# Fitting an antibody to a charged, helical face of a histidine kinase

How do you bind a surface where charged and oily groups sit side by side? On this bacterial histidine kinase, arginines and glutamates share a largely helical face with a phenylalanine and several leucines. Covering the nonpolar groups also takes water away from their charged neighbors, and a binder has to make up that cost.

Here is the target, which may be a single domain of the kinase: MKILLVDDEVELVSAMAERLSFRGIDADWTDNGEDAMRMAAENEYAVAVLDMKMPKISGLELQEKLSGAHPNMHFIFLSGHGSESDFKAGCAAGCNYLIKPIDLEKLLEKIHEVTG

And here is the antibody Fv we start from: VH: EVQLVESGGGLVQPGGSLRLSCAASGFKFILYKMNWVRQAPGKGLEWVGEIKNEYRSYTTHYAESVKGRFTISRDDSKNSLYLQMNSLKTEDTAVYYCARLEPFSSSLDPSKSEKAPWGQGTTVTVSS VL: DIVMTQTPLSLSVTPGQPASISCKSSQSLQHSPTLTGLNWVLQKPGQSPQRLIYEASIRDSGVPDRFSGSGSGTDFTLKISRVEAEDVGVYYCMQLYSPPTFGQGTKLEIK

Modelled complex:
Amino acid sequence: MKILLVDDEVELVSAMAERLSFRGIDADWTDNGEDAMRMAAENEYAVAVLDMKMPKISGLELQEKLSGAHPNMHFIFLSGHGSESDFKAGCAAGCNYLIKPIDLEKLLEKIHEVTG
Amino acid sequence: EVQLVESGGGLVQPGGSLRLSCAASGFKFILYKMNWVRQAPGKGLEWVGEIKNEYRSYTTHYAESVKGRFTISRDDSKNSLYLQMNSLKTEDTAVYYCARLEPFSSSLDPSKSEKAPWGQGTTVTVSS
Amino acid sequence: DIVMTQTPLSLSVTPGQPASISCKSSQSLQHSPTLTGLNWVLQKPGQSPQRLIYEASIRDSGVPDRFSGSGSGTDFTLKISRVEAEDVGVYYCMQLYSPPTFGQGTKLEIK
Repeated sequence: MKILLVDDEVELVSAMAERLSFRGIDADWTDNGEDAMRMAAENEYAVAVLDMKMPKISGLELQEKLSGAHPNMHFIFLSGHGSESDFKAGCAAGCNYLIKPIDLEKLLEKIHEVTG
Repeated sequence: EVQLVESGGGLVQPGGSLRLSCAASGFKFILYKMNWVRQAPGKGLEWVGEIKNEYRSYTTHYAESVKGRFTISRDDSKNSLYLQMNSLKTEDTAVYYCARLEPFSSSLDPSKSEKAPWGQGTTVTVSS
Repeated sequence: DIVMTQTPLSLSVTPGQPASISCKSSQSLQHSPTLTGLNWVLQKPGQSPQRLIYEASIRDSGVPDRFSGSGSGTDFTLKISRVEAEDVGVYYCMQLYSPPTFGQGTKLEIK
């Protein structure tokens, strides 16, 4: 399966992609929403992992655009520590998310849950 | 607590067969590639083989020394790893470990790194 | 297969003195810009192996800071700045990419 990682922290997201590949999850990554939409148009991704706060577009806004074009895609959000209550207020019940700093096992567990 | 526990070792004659088991607990077993590693008496560590997770279609790879004689399998519903050893030779005499062999930590925070577990080992003796 | 060569194969060290172990690979272990597939493992007497260092230089949690790993490409080093009695055992370097392979081991003893 292939996933898309979107996070403006380039060193973090590229390292996550490499670690996911070791675990059998092929991941592409980008640091902005424009590229994310272009990449999703060019490739089939089972899951998009979206940082909630990015300079030009929120993770929720990006999820809305991606889900409209890709109805079978699943989403997992990354939230900063201390922002969980604000995130929960803006995210519908059953929203999948993880708190930074990211743990690879928890990310893999969440990917398994949403795709299984 | 993260644990791996091997069992099924014993004494067997050359040409015989033996099946080893490894019970995993304390981690989400289905997410991980698993490995068998062996150590002959007084010798170093030798990788035996691996089995990948469902995302890599449970693909297996083996050391040349055991290819065609050993088969690795897993049962994710039982958190169990297996090694079927056929056509055993005296040079297969060793302590056999199951292990998660990982080039990194699951946590990106080094202060919270979790050591990749090794089992306690089970002894296989191939002797006439 | 990637051959891992350790030197020396044994060390006898007076407590408090430094120790250094070299590991050379037959191919580069720099599998990507951010991931070096080299671990150091210690097997203490009568125990199972345990990882000390991952990604060539990162200590696992609980590993004393007297242990340090360095190197890149094909040349790697494990250093112990001041050897203690609890450091006795066999040290292995290992590479974790297709297929995993180990160095021969370096036995560390107290003189």

Residues are numbered sequentially along each chain, not by an antibody convention. Every structure and binding effect I describe is computed, and none has been measured. We compare each mutant with the baseline, meaning the best design up to that point.

## The loops along the helices

Let's begin in CDR-H1 with heavy-chain L31P, which is computed to be unfavorable. In the baseline, the leucine rests against target L108 and E109. With proline, the complex cannot be modelled reliably, so we have no new contacts to inspect. Proline is shorter and restricts the backbone, and either property could be the trouble. We keep the leucine.

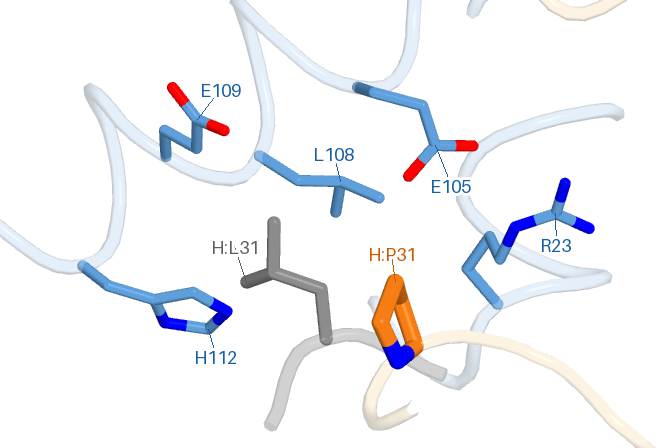
Heavy-chain L31P is shown near target E105, L108 and E109, with the old side chain in gray, the new one in orange and the target's residues in blue. Only one of the repeated predictions is pictured each time, with dashes for its possible hydrogen bonds; the description keeps to bonds found in a majority of the models.

Heavy-chain S107G, in CDR-H3, is also computed to be unfavorable. The serine only grazes target D103, yet the glycine mutant has no dependable placement on the target. So faint a contact hardly explains that. Glycine may give the loop too much freedom, but that is an inference. The serine stays.

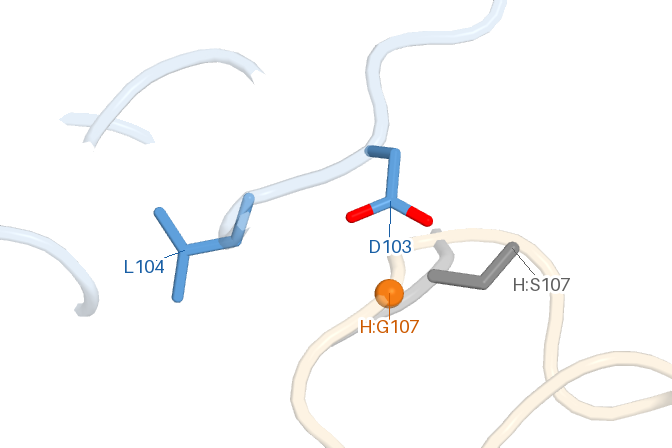
Heavy-chain S107G is shown with target D103 and L104.

Over in CDR-L1, light-chain P33L is computed to be about neutral. Proline just brushes target E18, and leucine does the same. The larger nonpolar side chain apparently finds nothing more to cover, and our baseline is unchanged.

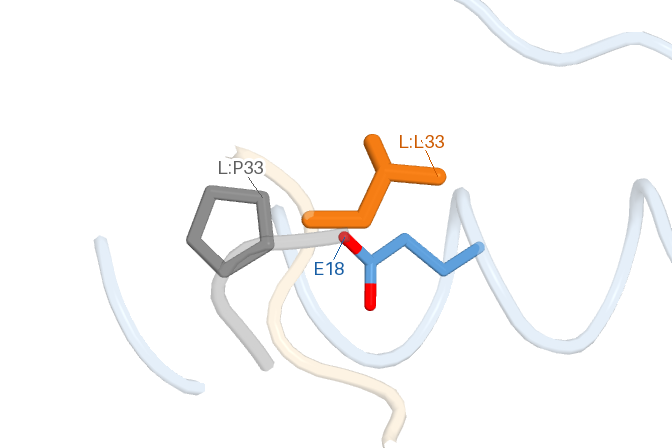
Light-chain P33L is shown beside target E18.

## Around the target's R19 to I25 stretch

Now take heavy-chain Y55T in CDR-H2, an edit computed to be strongly unfavorable. The tyrosine lies across target M1, G24 and I25 and hydrogen bonds to target H112. The threonine mutant yields no trustworthy model of the complex. Both residues carry a hydroxyl, but threonine holds it near the backbone and has no ring, so it probably lacks both the reach and the packing surface. We keep tyrosine.

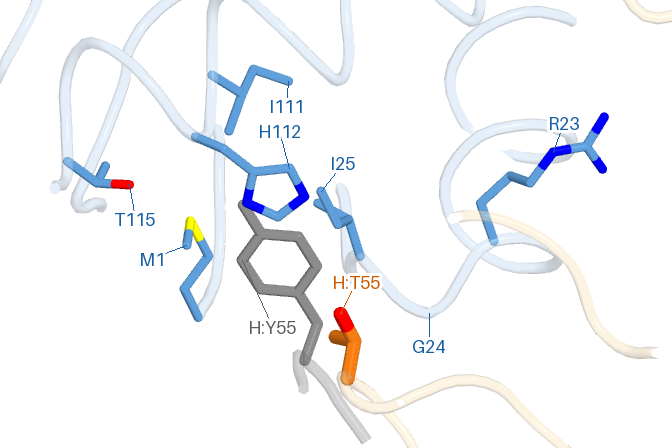
Heavy-chain Y55T is shown among target M1, G24, I25 and H112.

What about heavy-chain F104Y in CDR-H3? It is computed to be strongly unfavorable. The phenylalanine nestles among target R19, F22, R23 and L104. Remember that an arginine has a hydrocarbon stem and a flat tip, both good partners for a ring. With tyrosine, the binding arrangement becomes uncertain. All we have added is a hydroxyl, which suggests that this spot lacks either the room or a partner for a polar group. Phenylalanine remains.

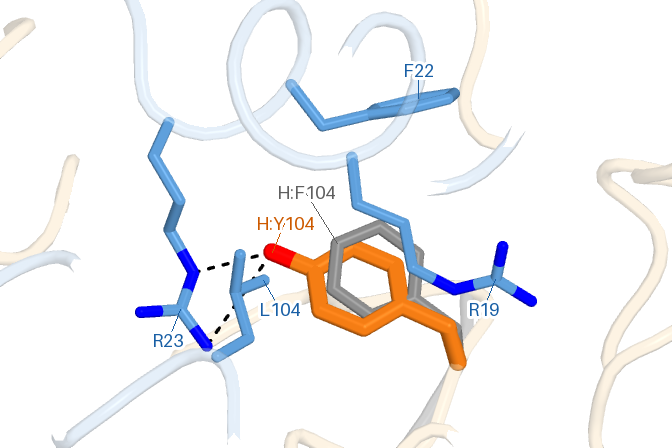
Heavy-chain F104Y is shown with target R19, F22, R23 and L104.

Light-chain E55D, in CDR-L2, is computed to make little difference. The glutamate forms a salt bridge with target R19, while the shorter aspartate keeps no lasting contact with the target. Perhaps that bridge earns about as much as it costs to take water off the charges. With nothing gained, the baseline keeps glutamate.

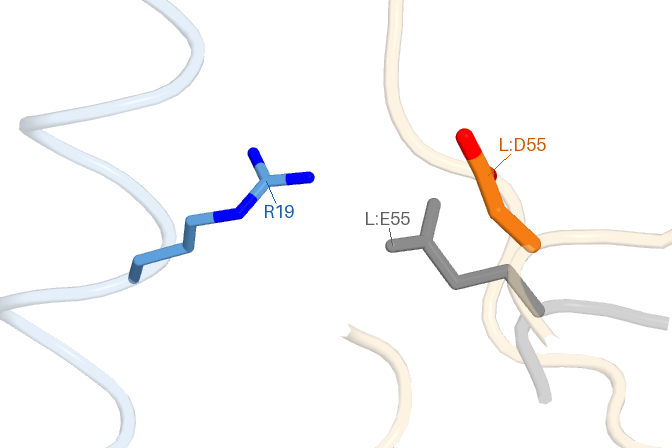
Light-chain E55D is shown with target R19.

Back in CDR-H3, heavy-chain P103Y is computed to be unfavorable by a wide margin. The proline sits against target F22, and once tyrosine replaces it, the antibody cannot be placed with confidence. A bulky ring might crowd that phenylalanine, or the loop might depend on proline's rigidity. This mutant cannot separate those ideas, and we set it aside.

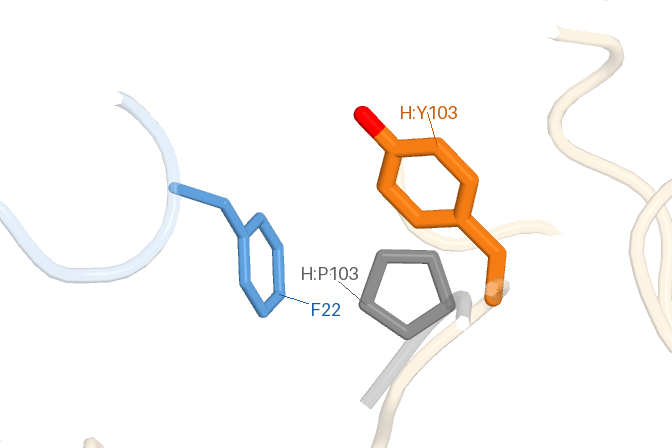
Heavy-chain P103Y is shown next to target F22.

Next door, heavy-chain F104R is computed to be strongly unfavorable. We give up the ring that fits among target R19, F22, R23 and L104, and no reliable complex emerges. Putting a positive charge between arginines plausibly adds repulsion. Taken with the tyrosine result, this suggests a snug site that prefers a nonpolar occupant. Our baseline is still the starting design.

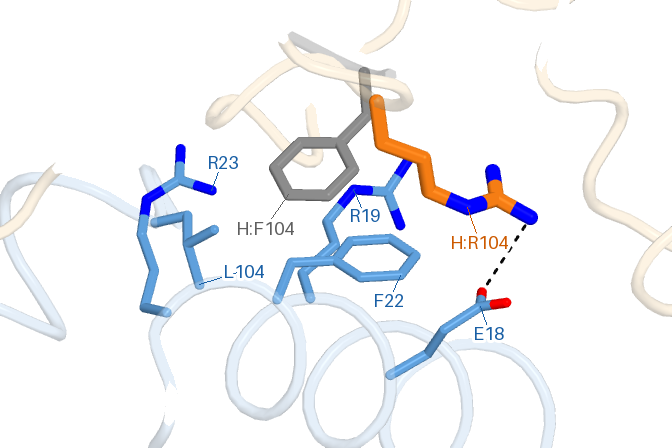
Heavy-chain F104R is shown among target E18, R19, F22, R23 and L104.

## CDR-L1 and the middle of CDR-H3

Light-chain G37A, in CDR-L1, is computed to be favorable. Neither glycine nor alanine stays in touch with the target, so direct contact cannot explain it. Elsewhere, though, light-chain H31 now leans on target E18 and hydrogen bonds to it, heavy-chain S106 gains a hydrogen bond to target R23, and heavy-chain K33 loses its packing against target F22. Alanine may steady its loop and subtly shift how the antibody sits. This mutant becomes the baseline.

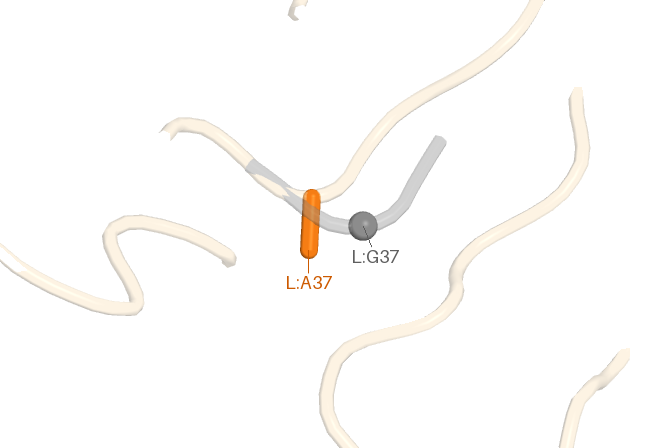
Light-chain G37A is shown with no target residue near enough to be drawn.

On that background comes heavy-chain S106N in CDR-H3, and it is computed to be strongly favorable. Serine hydrogen bonds to target R23 and, backbone to backbone, to target L104. Asparagine preserves those bonds and also packs against target L104 and E105. Meanwhile, heavy-chain K28 picks up packing on target E105, and heavy-chain E114 no longer sits close to that like charge.

My reading is that the amide fills more space while remaining polar enough for a spot between an arginine and a glutamate. Reduced repulsion may contribute too. We carry the asparagine forward along with light-chain A37.

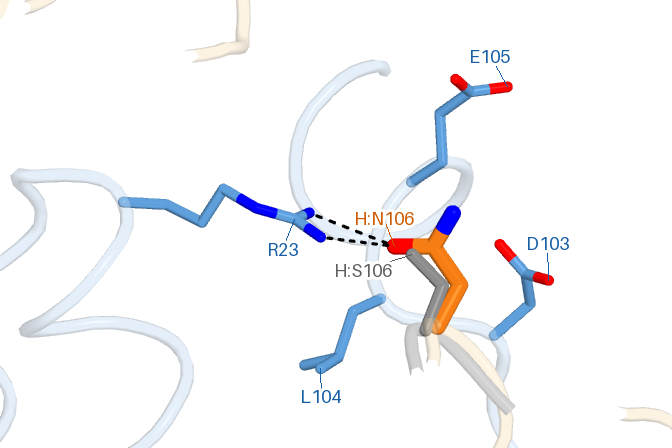
Heavy-chain S106N is shown with target R23, D103, L104 and E105.

## CDR-H1 and the target's glutamates

Heavy-chain K28G is computed to be roughly neutral. The lysine lies along target E105 and E109, and its backbone hydrogen bonds to target E105. Glycine loses the packing but keeps that bond. You might expect a lysine to be valuable beside glutamates, but this one forms no salt bridge in the model, and its side chain seems to bring little net benefit. The baseline stays as it is.

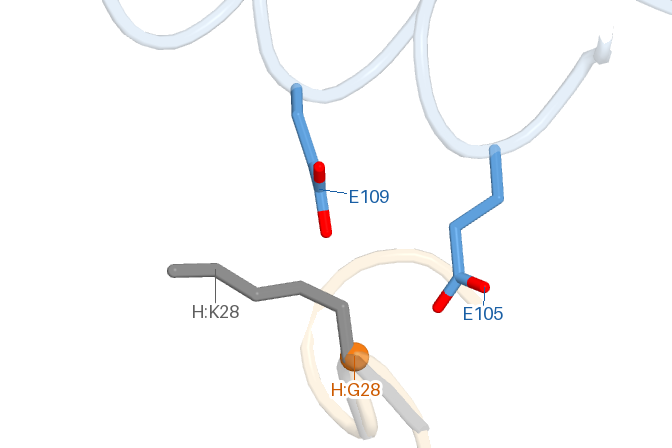
Heavy-chain K28G is shown beside target E105 and E109.

At the same position, heavy-chain K28T is computed to be favorable. Threonine retains the backbone bond to target E105 and the packing against target E105 and E109, and it adds a hydrogen bond to target E109. Since simply removing the lysine side chain makes little difference, the gain probably comes from what threonine supplies, a hydroxyl on a short side chain beside a carboxylate. This edit joins the baseline.

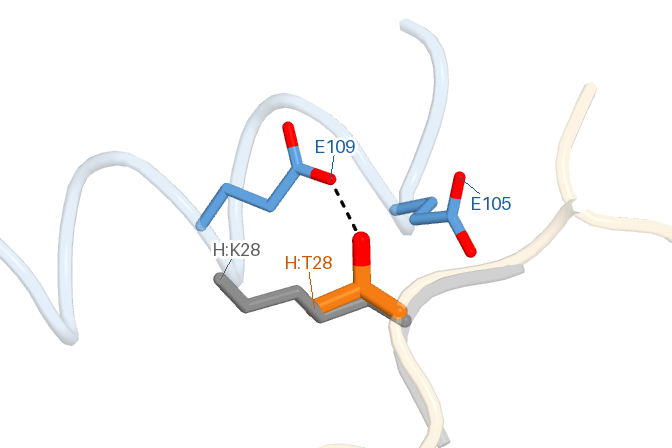
Heavy-chain K28T is shown beside target E105 and E109.

## The charges at target R23 and D26

Consider heavy-chain E102R in CDR-H3, which is computed to be strongly unfavorable. The glutamate makes a salt bridge with target R23, and the arginine mutant gives no convincing bound arrangement. Heavy-chain R100 is already close to target R23, so reversing the charge probably trades an attraction for a cluster of positive groups. We keep the glutamate.

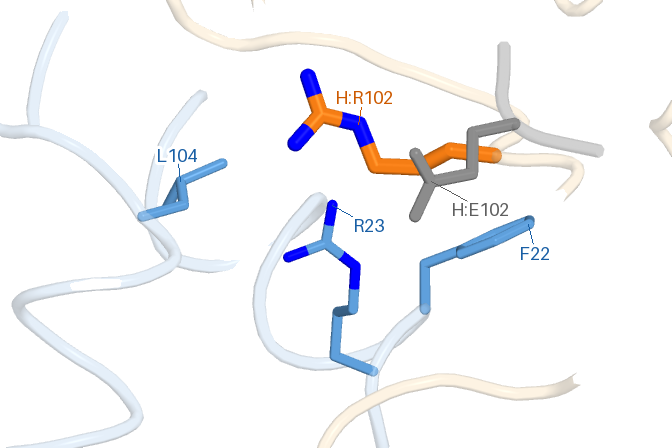
Heavy-chain E102R is laid onto the baseline's pose, with target F22, R23 and L104 drawn.

In CDR-H2, heavy-chain R56A is computed to leave things about the same. The arginine hydrogen bonds to the backbone of target S21, rests on target G24 and forms a salt bridge with target D26. Alanine merely skims target G24. The contacts do not explain why losing so much matters so little, although ordering and dehydrating an arginine may offset what it earns. The baseline retains arginine.

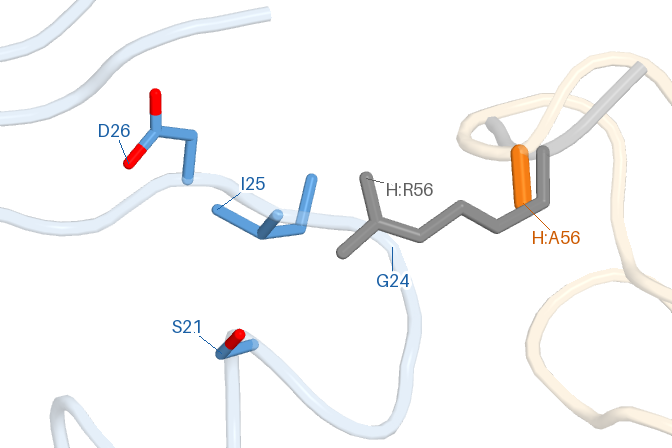
Heavy-chain R56A is shown with target S21, G24, I25 and D26.

## The interface as a whole

The best design in the series combines heavy-chain K28T/S106N with light-chain G37A. It is computed to be far more favorable than the start, and its interface is predicted with confidence.

Here is its sequence: VH: EVQLVESGGGLVQPGGSLRLSCAASGFTFILYKMNWVRQAPGKGLEWVGEIKNEYRSYTTHYAESVKGRFTISRDDSKNSLYLQMNSLKTEDTAVYYCARLEPFSNSLDPSKSEKAPWGQGTTVTVSS VL: DIVMTQTPLSLSVTPGQPASISCKSSQSLQHSPTLTALNWVLQKPGQSPQRLIYEASIRDSGVPDRFSGSGSGTDFTLKISRVEAEDVGVYYCMQLYSPPTFGQGTKLEIK

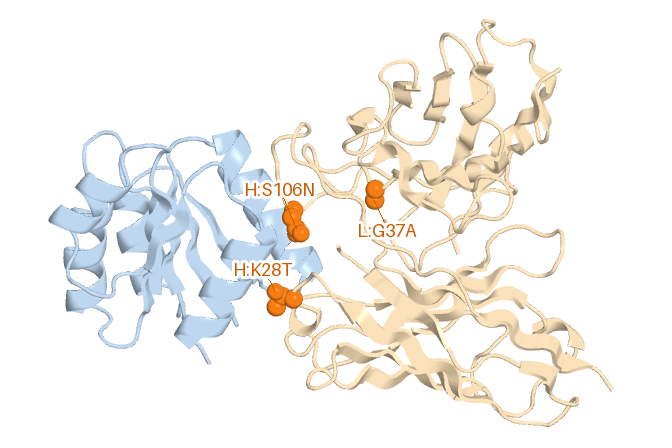
The whole final complex is shown with the target in pale blue, the binder in pale orange and the side chains that differ from the start as orange spheres.

So what does this target want? On the heavy chain, the predictions favor a nonpolar ring at F104, a compact proline at 103 against target F22, and a negative charge at E102 facing target R23. They also favor tyrosine's ring and reach at heavy-chain 55 and leucine's packing at heavy-chain 31. Near target E105, they prefer neutral polar side chains that both pack and hydrogen bond, as heavy-chain N106 and T28 do.

Where contact is faint or absent, the predictions favor light-chain A37 and heavy-chain S107 over glycine, possibly for the sake of loop shape. They are largely indifferent to the edits tried at light-chain 33 and 55 and heavy-chain 56, so a modelled salt bridge need not carry the interface. What they advise against on the heavy chain is a hydroxyl or positive charge at 104, a charge reversal at 102, a bulky ring at 103, a short side chain at 55 and a proline at 31.